# Tuning an antibody against a glutaredoxin domain

The antibody covers a patch made of an exposed strand, the loop and helix end leading into it, and both ends of the target chain. The target is a glutaredoxin domain-containing protein from Oceanobacillus, and the binder is an Fv that touches it mainly through CDR-H3. All structures here are computed rather than measured, as is every verdict on whether a mutation helps, harms or leaves binding unchanged.

Target sequence: MDNYDVIIYVSDNNQYCTKVVNLVKKYDVTYKIKNVTQNRDYMTEMQKKGVYGTPAMFVKGEKLSILGFQKERIHHTLRKVEN

Starting antibody: VH: QVQLVQSGAEVKKPGSSVKVSCKASGGTIRSYLISWVRQAPGQGLEWMGWIFPLEGKINYAQKFQGRVIITADESSNTAYMELNSLKSEDTAVYYCAKARKGSVDDGGLLEPNPFNIWGQGTMVTVSS VL: DIVLTQTPLSLPVSLGDQASISCRSSQSLVHSDGDTLLHWYLQKPGQSPKLLIYKVSDRFSGVPDRFSGSGSGTDFTLKISRVEAEDLGVYFCSQTLQPDSITFGAGTKLELK

Structure prediction before any mutation:
């Protein structure tokens, strides 16, 4: 997390993962996409953080992840870290 | 909220050097790709190079290779551009600019992005 | 280096006119991820350049919808549907496909007749 503003855990065949990624692209943030379908280490990593579904978004400086496509919550959180 | 504030105008003699500063506020220079772009009077824009402190990467335009040194000081949140062996043709406004952030992987930035935040510019005049 | 050729270099207009500015690249600007890395900046008199449009057609935050970008591969166009006084200045296209050789067009000055 030290080198990224945002981490997004995604899985294949999930329209809400696509929607979250497309929304994050609109903000001036550094983001890394971790596909749990394509890399089982990312699934394990996500589950160690207490999260068992995708999309799951982790933002630098925030204690809680954002689960699912929560447009307003994502907007307000990313406004705090962008640029 | 993020701003790039540059040092003041300079008048220099041919053969000397200039070092222009670019201080970031509202953000952290370590995470920024900072480019330097100059504009001679009445002319277009000319890219000189960039620094990306997070990945320890620097690129210089071929034209300036050997004459330009771009650095960053994370403790003062400031980037610098030094241009050596000044000639009258180096008379220009010098800008620093931050690239828009984007997607990364383990190898760093996936693509270079356009410049979304610019400093106010620093006029450097080279005359005898 | 990738050469960007802008035409015209000067574009006299009346307020309310449609304006069209061309940028032609010496080679394709399509990146391996499918994005086309051609961007437009506006430099108003006495100001720093400002990002206007990125990746051909994406308007930057706060840019009015009277600005539109289009094109593909090597040929690109910036259009202003109805020119306003605040649109006057110099427009530059730029490519970031080559991170070690970023280049700009020579600029198009949008000015009153």
């Amino acid at each position: 997390m030290d080198n990224y503003d945002v981490i997004i855990y995604v899985s294949d065949n999930n329209q809400y993962c696509t929607k979250v990624v497309n929304l994050v692209k609109k903000y001036d943030v550094t983001y890394k996409i971790k596909n749990v379908t394509q890399n089982r280490d990312y699934m394990t990593e996500m589950q160690k953080k207490g999260v068992y579904g995708t999309p799951a978004m982790f933002v630098k400086g925030e204690k809680l992840s954002i689960l699912g496509f929560q447009k307003e919550r994502i907007h307000h959180t990313l406004r705090k870290v962008e640029n | 909220q993020v701003q790039l504030v540059q040092s003041g105008a300079e008048v220099k003699k041919p053969g000397s050097s200039v070092k222009v500063s670019c201080k970031a506020s509202g953000g952290t220079i370590r995470s920024y790709l900072i480019s330097w772009v100059r504009q001679a009077p009445g002319q277009g824009l000319e890219w000189m190079g960039w620094i990306f402190p997070l990945e320890g990467k620097i690129n210089y335009a071929q034209k300036f290779q050997g004459r330009v040194i771009i650095t960053a000081d994370e403790s003062s949140n400031t980037a610098y551009m030094e241009l050596n062996s000044l000639k009258s043709e180096d008379t220009a406004v010098y800008y620093c600019a931050k690239a828009r952030k984007g997607s990364v992987d383990d190898g760093g930035l996936l693509e270079p992005n356009p410049f979304n935040i610019w400093g106010q510019g620093t006029m450097v005049t080279v005359s005898s | 280096d990738i050469v960007l050729t802008q035409t015209p270099l000067s574009l006299p207009v009346s307020l309310g006119d449609q304006a069209s500015i061309s940028c032609r690249s010496s080679q394709s600007l399509v990146h391996s991820d499918g994005d086309t890395l051609l961007h437009w900046y506006l430099q108003k008199p006495g100001q720093s350049p400002k990002l206007l449009i990125y990746k051909v057609s994406d308007r930057f935050s706060g840019v009015p919808d009277r600005f539109s970008g289009s094109g593909s591969g090597t040929d690109f166009t910036l259009k202003i549907s109805r020119v306003e006084a605040e649109d006057l200045g110099v427009y530059f296209c730029s490519q970031t496909l080559q991170p070690d050789s970023i280049t700009f067009g020579a600029g198009t000055k949008l000015e009153l007749k």

Numbering runs sequentially along each chain, without an antibody numbering scheme. Antibody residues are labelled heavy or light, and all others belong to the target. Each variant is built on the best design so far and compared with it.

## The polar contacts of CDR-H3

Heavy G102D ranks far worse than the starting design. The glycine makes backbone-to-backbone hydrogen bonds with V29 and Y31, whereas the variant cannot be placed reliably on the target. Such close pairing may leave little room for a side chain.

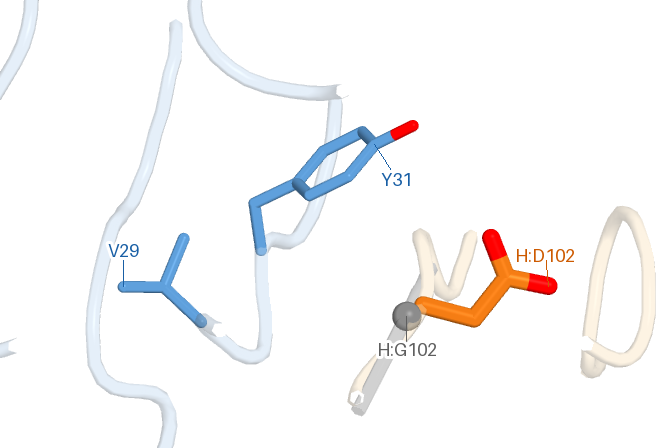
Heavy G102D is shown with V29 and Y31, with the old side chain in gray, the new one in orange and target residues in blue. Here and below, any dashes link polar atoms that lie close in one sampled model; the discussion ignores those that don't recur across predictions.

With heavy N116P, predicted binding is weaker. The asparagine hydrogen-bonds to D28, and the variant's binding mode is uncertain. Proline cannot donate that bond and may also constrain the base of the loop.

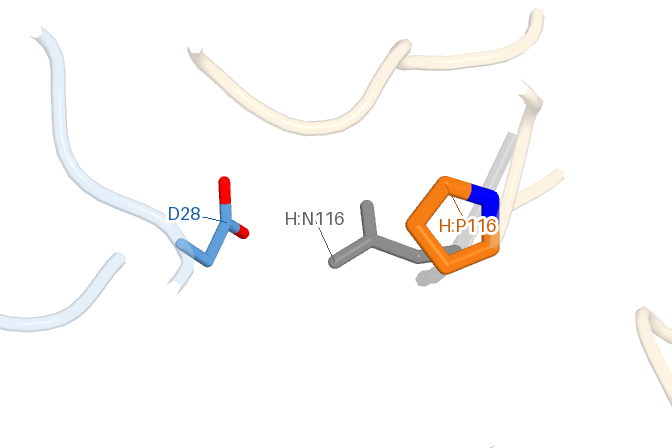
Heavy N116P is shown beside D28.

The modelled interface deteriorates sharply with heavy D106S. The aspartate forms a salt bridge with K32, and no dependable arrangement emerges for the serine variant. A short, neutral side chain probably cannot replace the acid here.

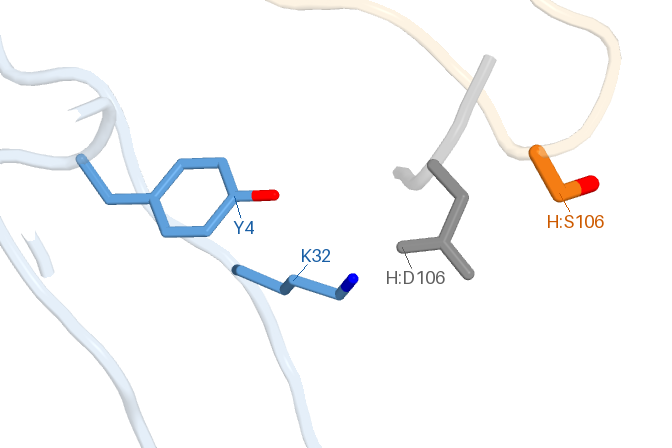
Heavy D106S is shown near Y4 and K32, with the variant laid onto the earlier design's pose.

Heavy K98H makes predicted binding much weaker. Lysine pairs its positive charge with D28, while histidine is shorter and mostly uncharged at neutral pH. The variant has no well-defined placement, so loss of that salt bridge is a plausible but unconfirmed cause.

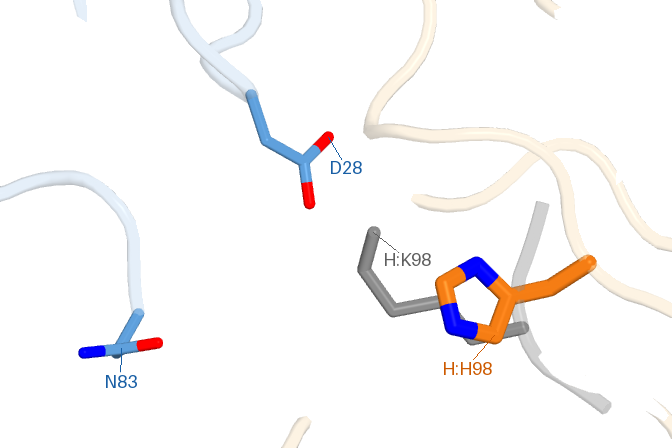
Heavy K98H is shown with D28 and N83.

Heavy K98R + K101E + I117L ranks far worse. Heavy K98 pairs with D28, heavy I117 has no steady contact, and heavy K101 bridges to D5 while touching D28, V29 and N83. Placing glutamate near two aspartates is an obvious suspect, but the complex is uncertain and the three mutations cannot be separated.

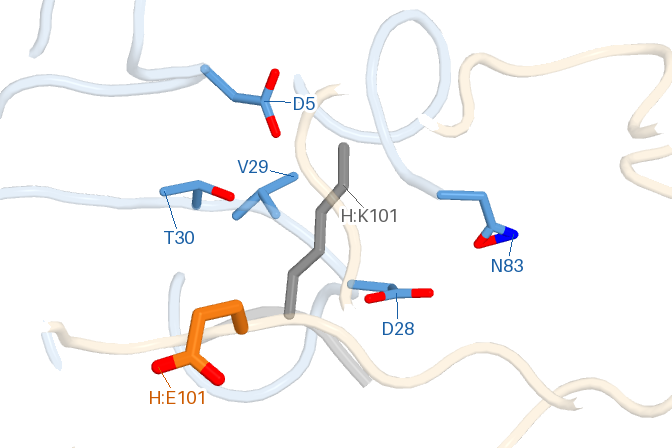
Heavy K101E is shown with D5, D28, V29, T30 and N83, with the variant laid onto the earlier design's pose.

Predicted binding weakens with heavy G102N. The glycine's pairing with V29 and Y31 again gives way to an unresolved binding mode. Since asparagine is neutral, the trouble at this position seems to go beyond charge.

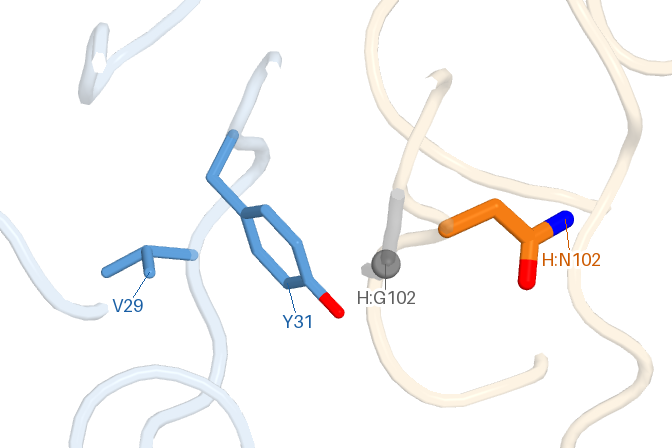
Heavy G102N is shown beside V29 and Y31.

## The helix end and the neighbouring strand

Heavy R100K ranks better and is carried forward. Arginine hydrogen-bonds to the backbone of K25 and K26, while lysine reaches that of K25 and Y27. Helix ends often expose carbonyl oxygens that welcome a positive group, and lysine's compact tip may fit these better.

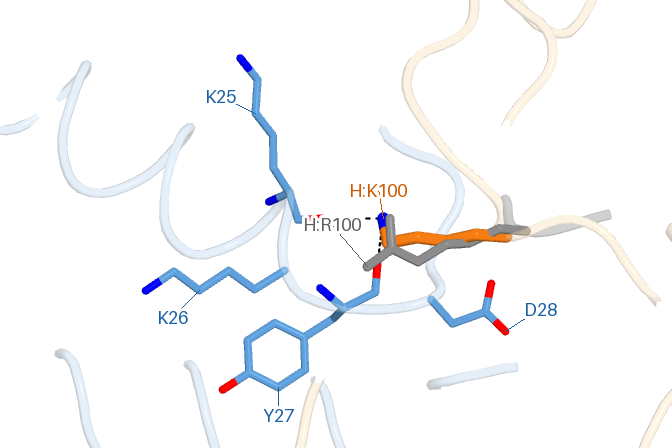
Heavy R100K is shown with K25, K26, Y27 and D28.

With heavy S103V, the modelled interface deteriorates badly. Serine rests against Y31, and valine adds I33, while new contacts form elsewhere with Y4 and Y42. However, heavy G102 loses its backbone bond to V29, and heavy V104 leaves T30. Valine branches right beside the backbone, which may disturb the strand pairing.

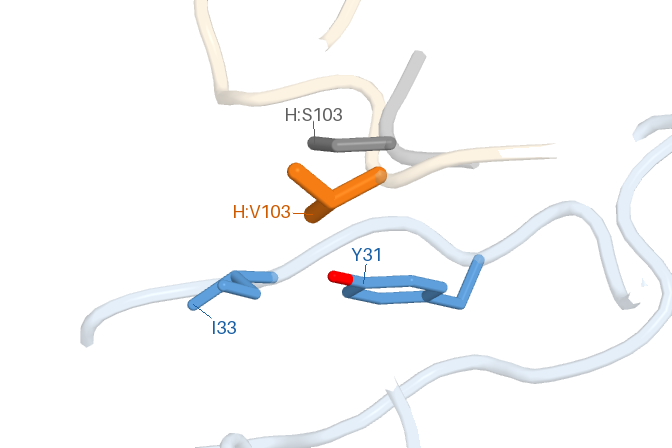
Heavy S103V is shown against Y31 and I33.

Heavy D105G gives weaker predicted binding. The aspartate only grazes K32 and the glycine only grazes I33, yet the antibody shifts. CDR-H2 gains contacts with Y4 and T30, but heavy V2, K98 and K100 lose their links to N83, D28 and Y27, respectively. Glycine's flexibility may let the loop settle differently.

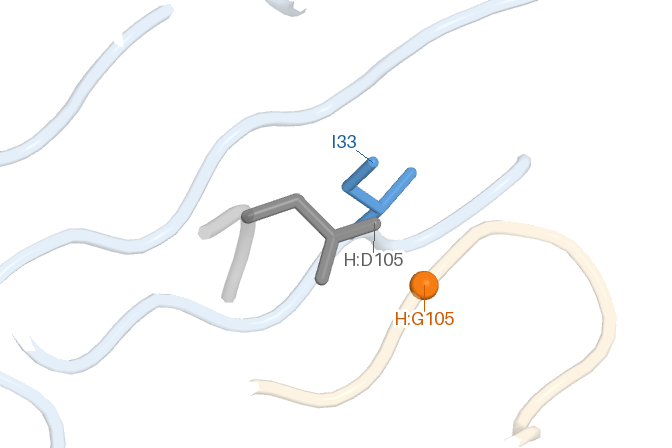
Heavy D105G is shown near I33, with the old binder laid onto the new pose.

The modelled interface improves with heavy S103L, which joins heavy R100K in the best design so far. Leucine extends serine's contact with Y31 to I33, although light K55 now lies near the like-charged K25. Valine touches the same two residues, so the difference may be that leucine branches farther out and leaves the backbone pairing intact.

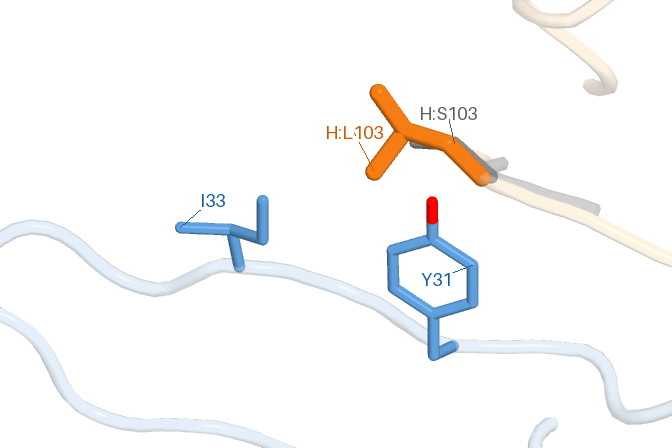
Heavy S103L is shown against Y31 and I33.

## The charged rim and the chain ends

Heavy K101H ranks far worse. Lysine bridges to D5, hydrogen-bonds with D28 and N83, and lies along V29 and T30, whereas histidine merely brushes V29, T30 and Y31. Heavy Y32 also loses N83, and heavy E111 loses a hydrogen bond to Y31. Both length and charge appear useful here.

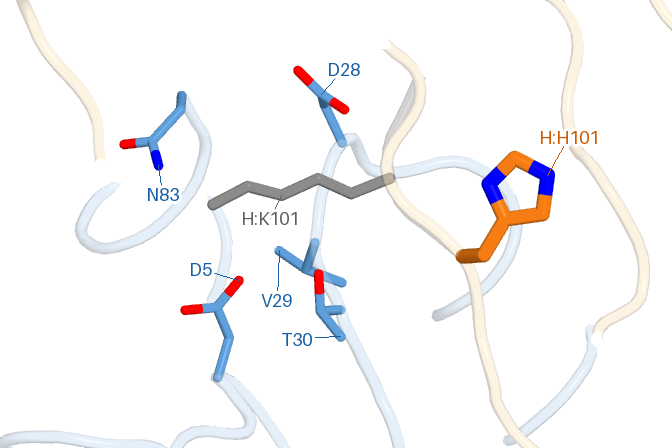
Heavy K101H is shown with D5, D28, V29, T30 and N83.

Predicted binding is stronger with heavy D105E + heavy D106E + light P99T, and all three are kept. Heavy 106 trades its K32 salt bridge for a hydrogen bond to Y42, heavy 105 loses its faint contacts with Y4 and K32, and light 99 has no steady contact either way. Heavy E55 gains a bond to Y4, while heavy E111 loses one to Y31. Glutamate's longer reach may help, but no single mutation can take the credit.

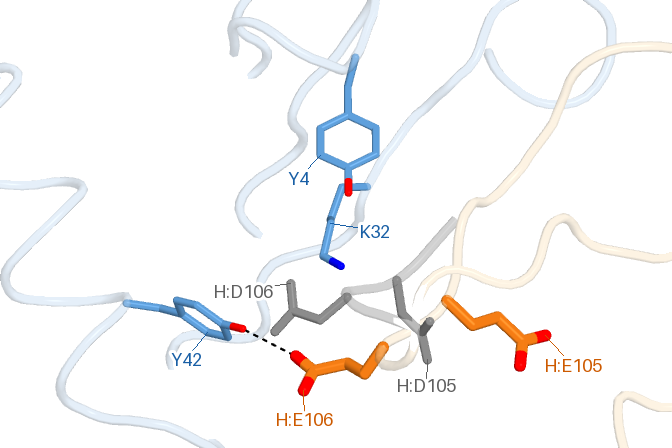
Heavy D106E and D105E are shown with Y4, K32 and Y42.

Heavy N116K leaves predicted binding far weaker. Asparagine's hydrogen bond to D28 becomes a salt bridge, and lysine also bonds to N83. Elsewhere, heavy V104 gains T30, heavy Y32 loses N83, and light K55 parts from K25. These mostly attractive changes do not explain the result, though another positive charge near heavy K98 could be costly.

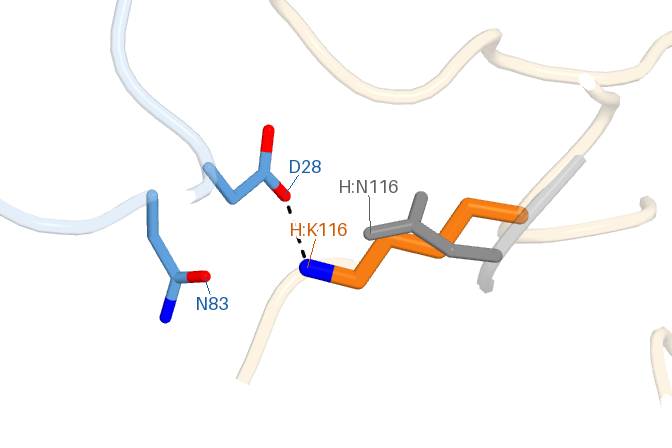
Heavy N116K is shown with D28 and N83.

The modelled interface deteriorates with heavy Y32F + heavy V104I + light D35N. Phenylalanine keeps the N83 contact, and isoleucine adds T30 while retaining Y4 and the backbone bond to Y31. Light 35 loses its salt bridge with K25, heavy K100 loses its bond to Y27, and light K55 is no longer close to K25. The lost bonds may outweigh the added packing, but no mutation is isolated.

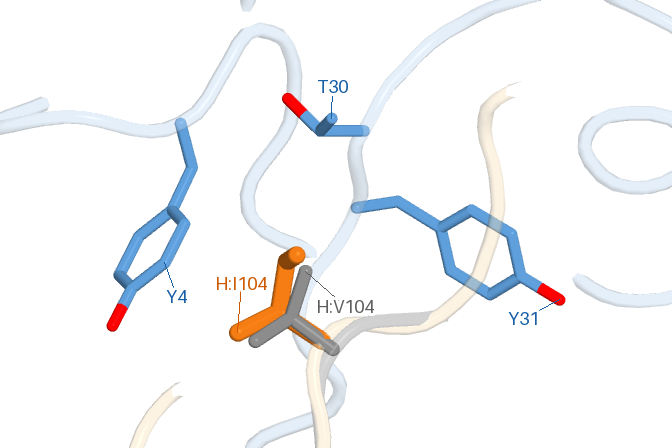
Heavy V104I is shown with Y4, T30 and Y31.

Heavy K101H, now on the updated design, again ranks far worse. This time histidine stays against D28, V29, T30 and N83, and heavy E111 regains its bond to Y31. The D5 salt bridge and the hydrogen bond to the N83 backbone vanish in both versions, suggesting that packing cannot replace them.

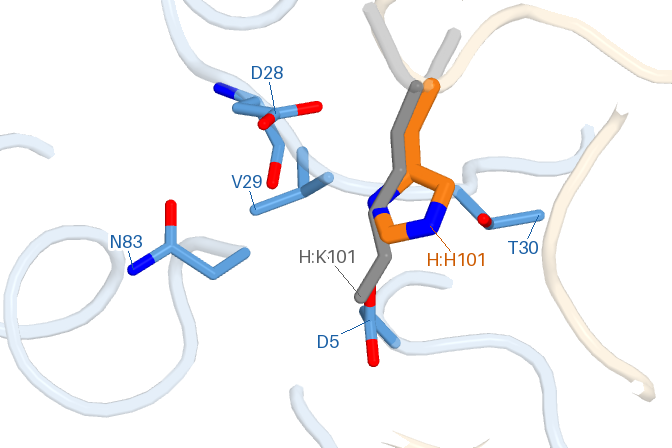
Heavy K101H is shown among D5, D28, V29, T30 and N83.

## Along the edge of the strand

Predicted binding is weaker with heavy L103Y. Leucine touches both Y31 and I33, while tyrosine retains only Y31. A large, flat ring seems less able to fit against both.

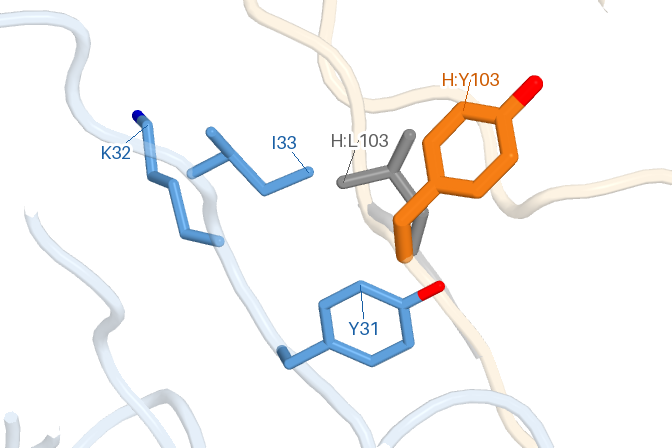
Heavy L103Y is shown with Y31, K32 and I33.

Heavy G102T ranks far worse. Glycine's backbone bonds to V29 and Y31 are replaced by no trustworthy arrangement. Like aspartate and asparagine, threonine may crowd the strand or resist a backbone shape that glycine adopts easily.

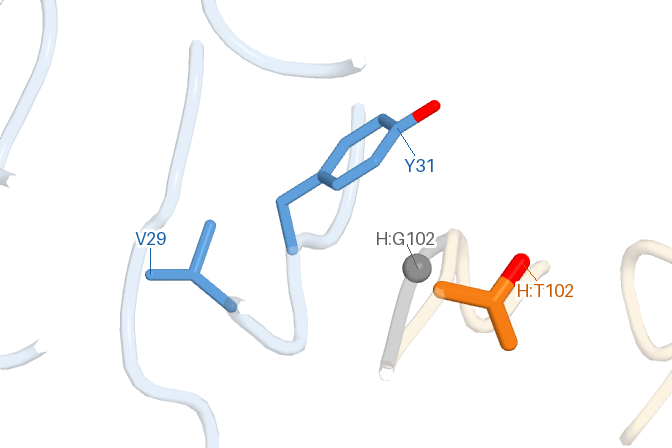
Heavy G102T is shown beside V29 and Y31.

The modelled interface deteriorates greatly with heavy G102D + V104N + E105F, whose placement is unreliable. Heavy G102 and V104 provide the strand pairing, with the valine also touching Y4, while heavy E105 has no steady contact. Heavy G102D is strongly unfavorable by itself on the starting design and could suffice here, leaving the other two effects unknown.

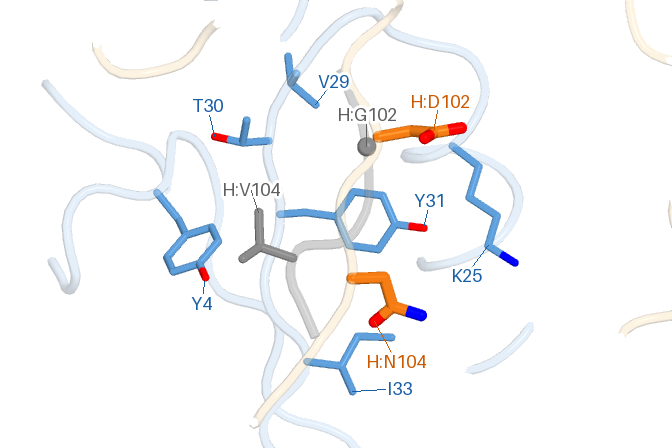
Heavy G102D and V104N are shown with Y4, K25, V29, T30, Y31 and I33.

## What this target wants

The best design overall carries heavy R100K + S103L + D105E + D106E and light P99T. It ranks far better than the start, and its interface is predicted with confidence.

Final antibody: VH: QVQLVQSGAEVKKPGSSVKVSCKASGGTIRSYLISWVRQAPGQGLEWMGWIFPLEGKINYAQKFQGRVIITADESSNTAYMELNSLKSEDTAVYYCAKAKKGLVEEGGLLEPNPFNIWGQGTMVTVSS VL: DIVLTQTPLSLPVSLGDQASISCRSSQSLVHSDGDTLLHWYLQKPGQSPKLLIYKVSDRFSGVPDRFSGSGSGTDFTLKISRVEAEDLGVYFCSQTLQTDSITFGAGTKLELK

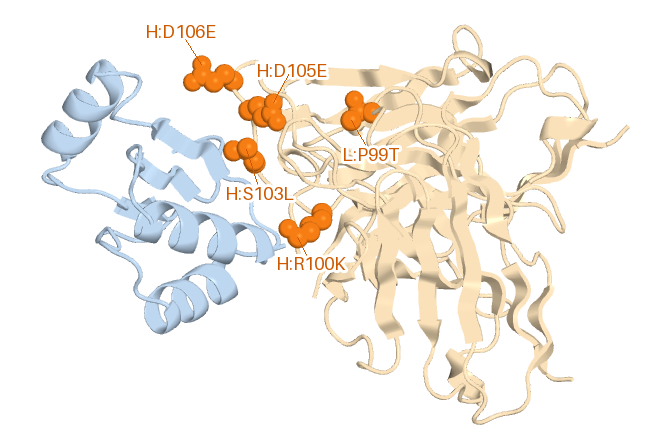
The whole final complex is shown with the target in pale blue, the binder in pale orange and the side chains that differ from the start as orange spheres.

The predictions favor a CDR-H3 that pairs its backbone with V29 and Y31 through heavy G102 and V104. Heavy 102 does best as glycine, and heavy 103 as leucine, covering Y31 and I33.

Around this core, they favor lysines at heavy 98 for D28, at heavy 100 for the backbone of K25 and Y27, and at heavy 101 for D5 and N83. Asparagine at heavy 116 gives D28 a neutral partner. Acidic residues complete the modelled rim: heavy E106 reaches Y42, heavy E55 reaches Y4, and heavy E111 and light D35 pair with K25, although their individual contributions are untested.

The predictions argue against replacing heavy G102, putting histidine at heavy 98 or 101, and using valine or tyrosine at heavy 103. They also disfavor glycine at heavy 105, serine at heavy 106, and proline or lysine at heavy 116. On this surface, an extra contact appears to help only when the strand pairing and the surrounding charge balance survive.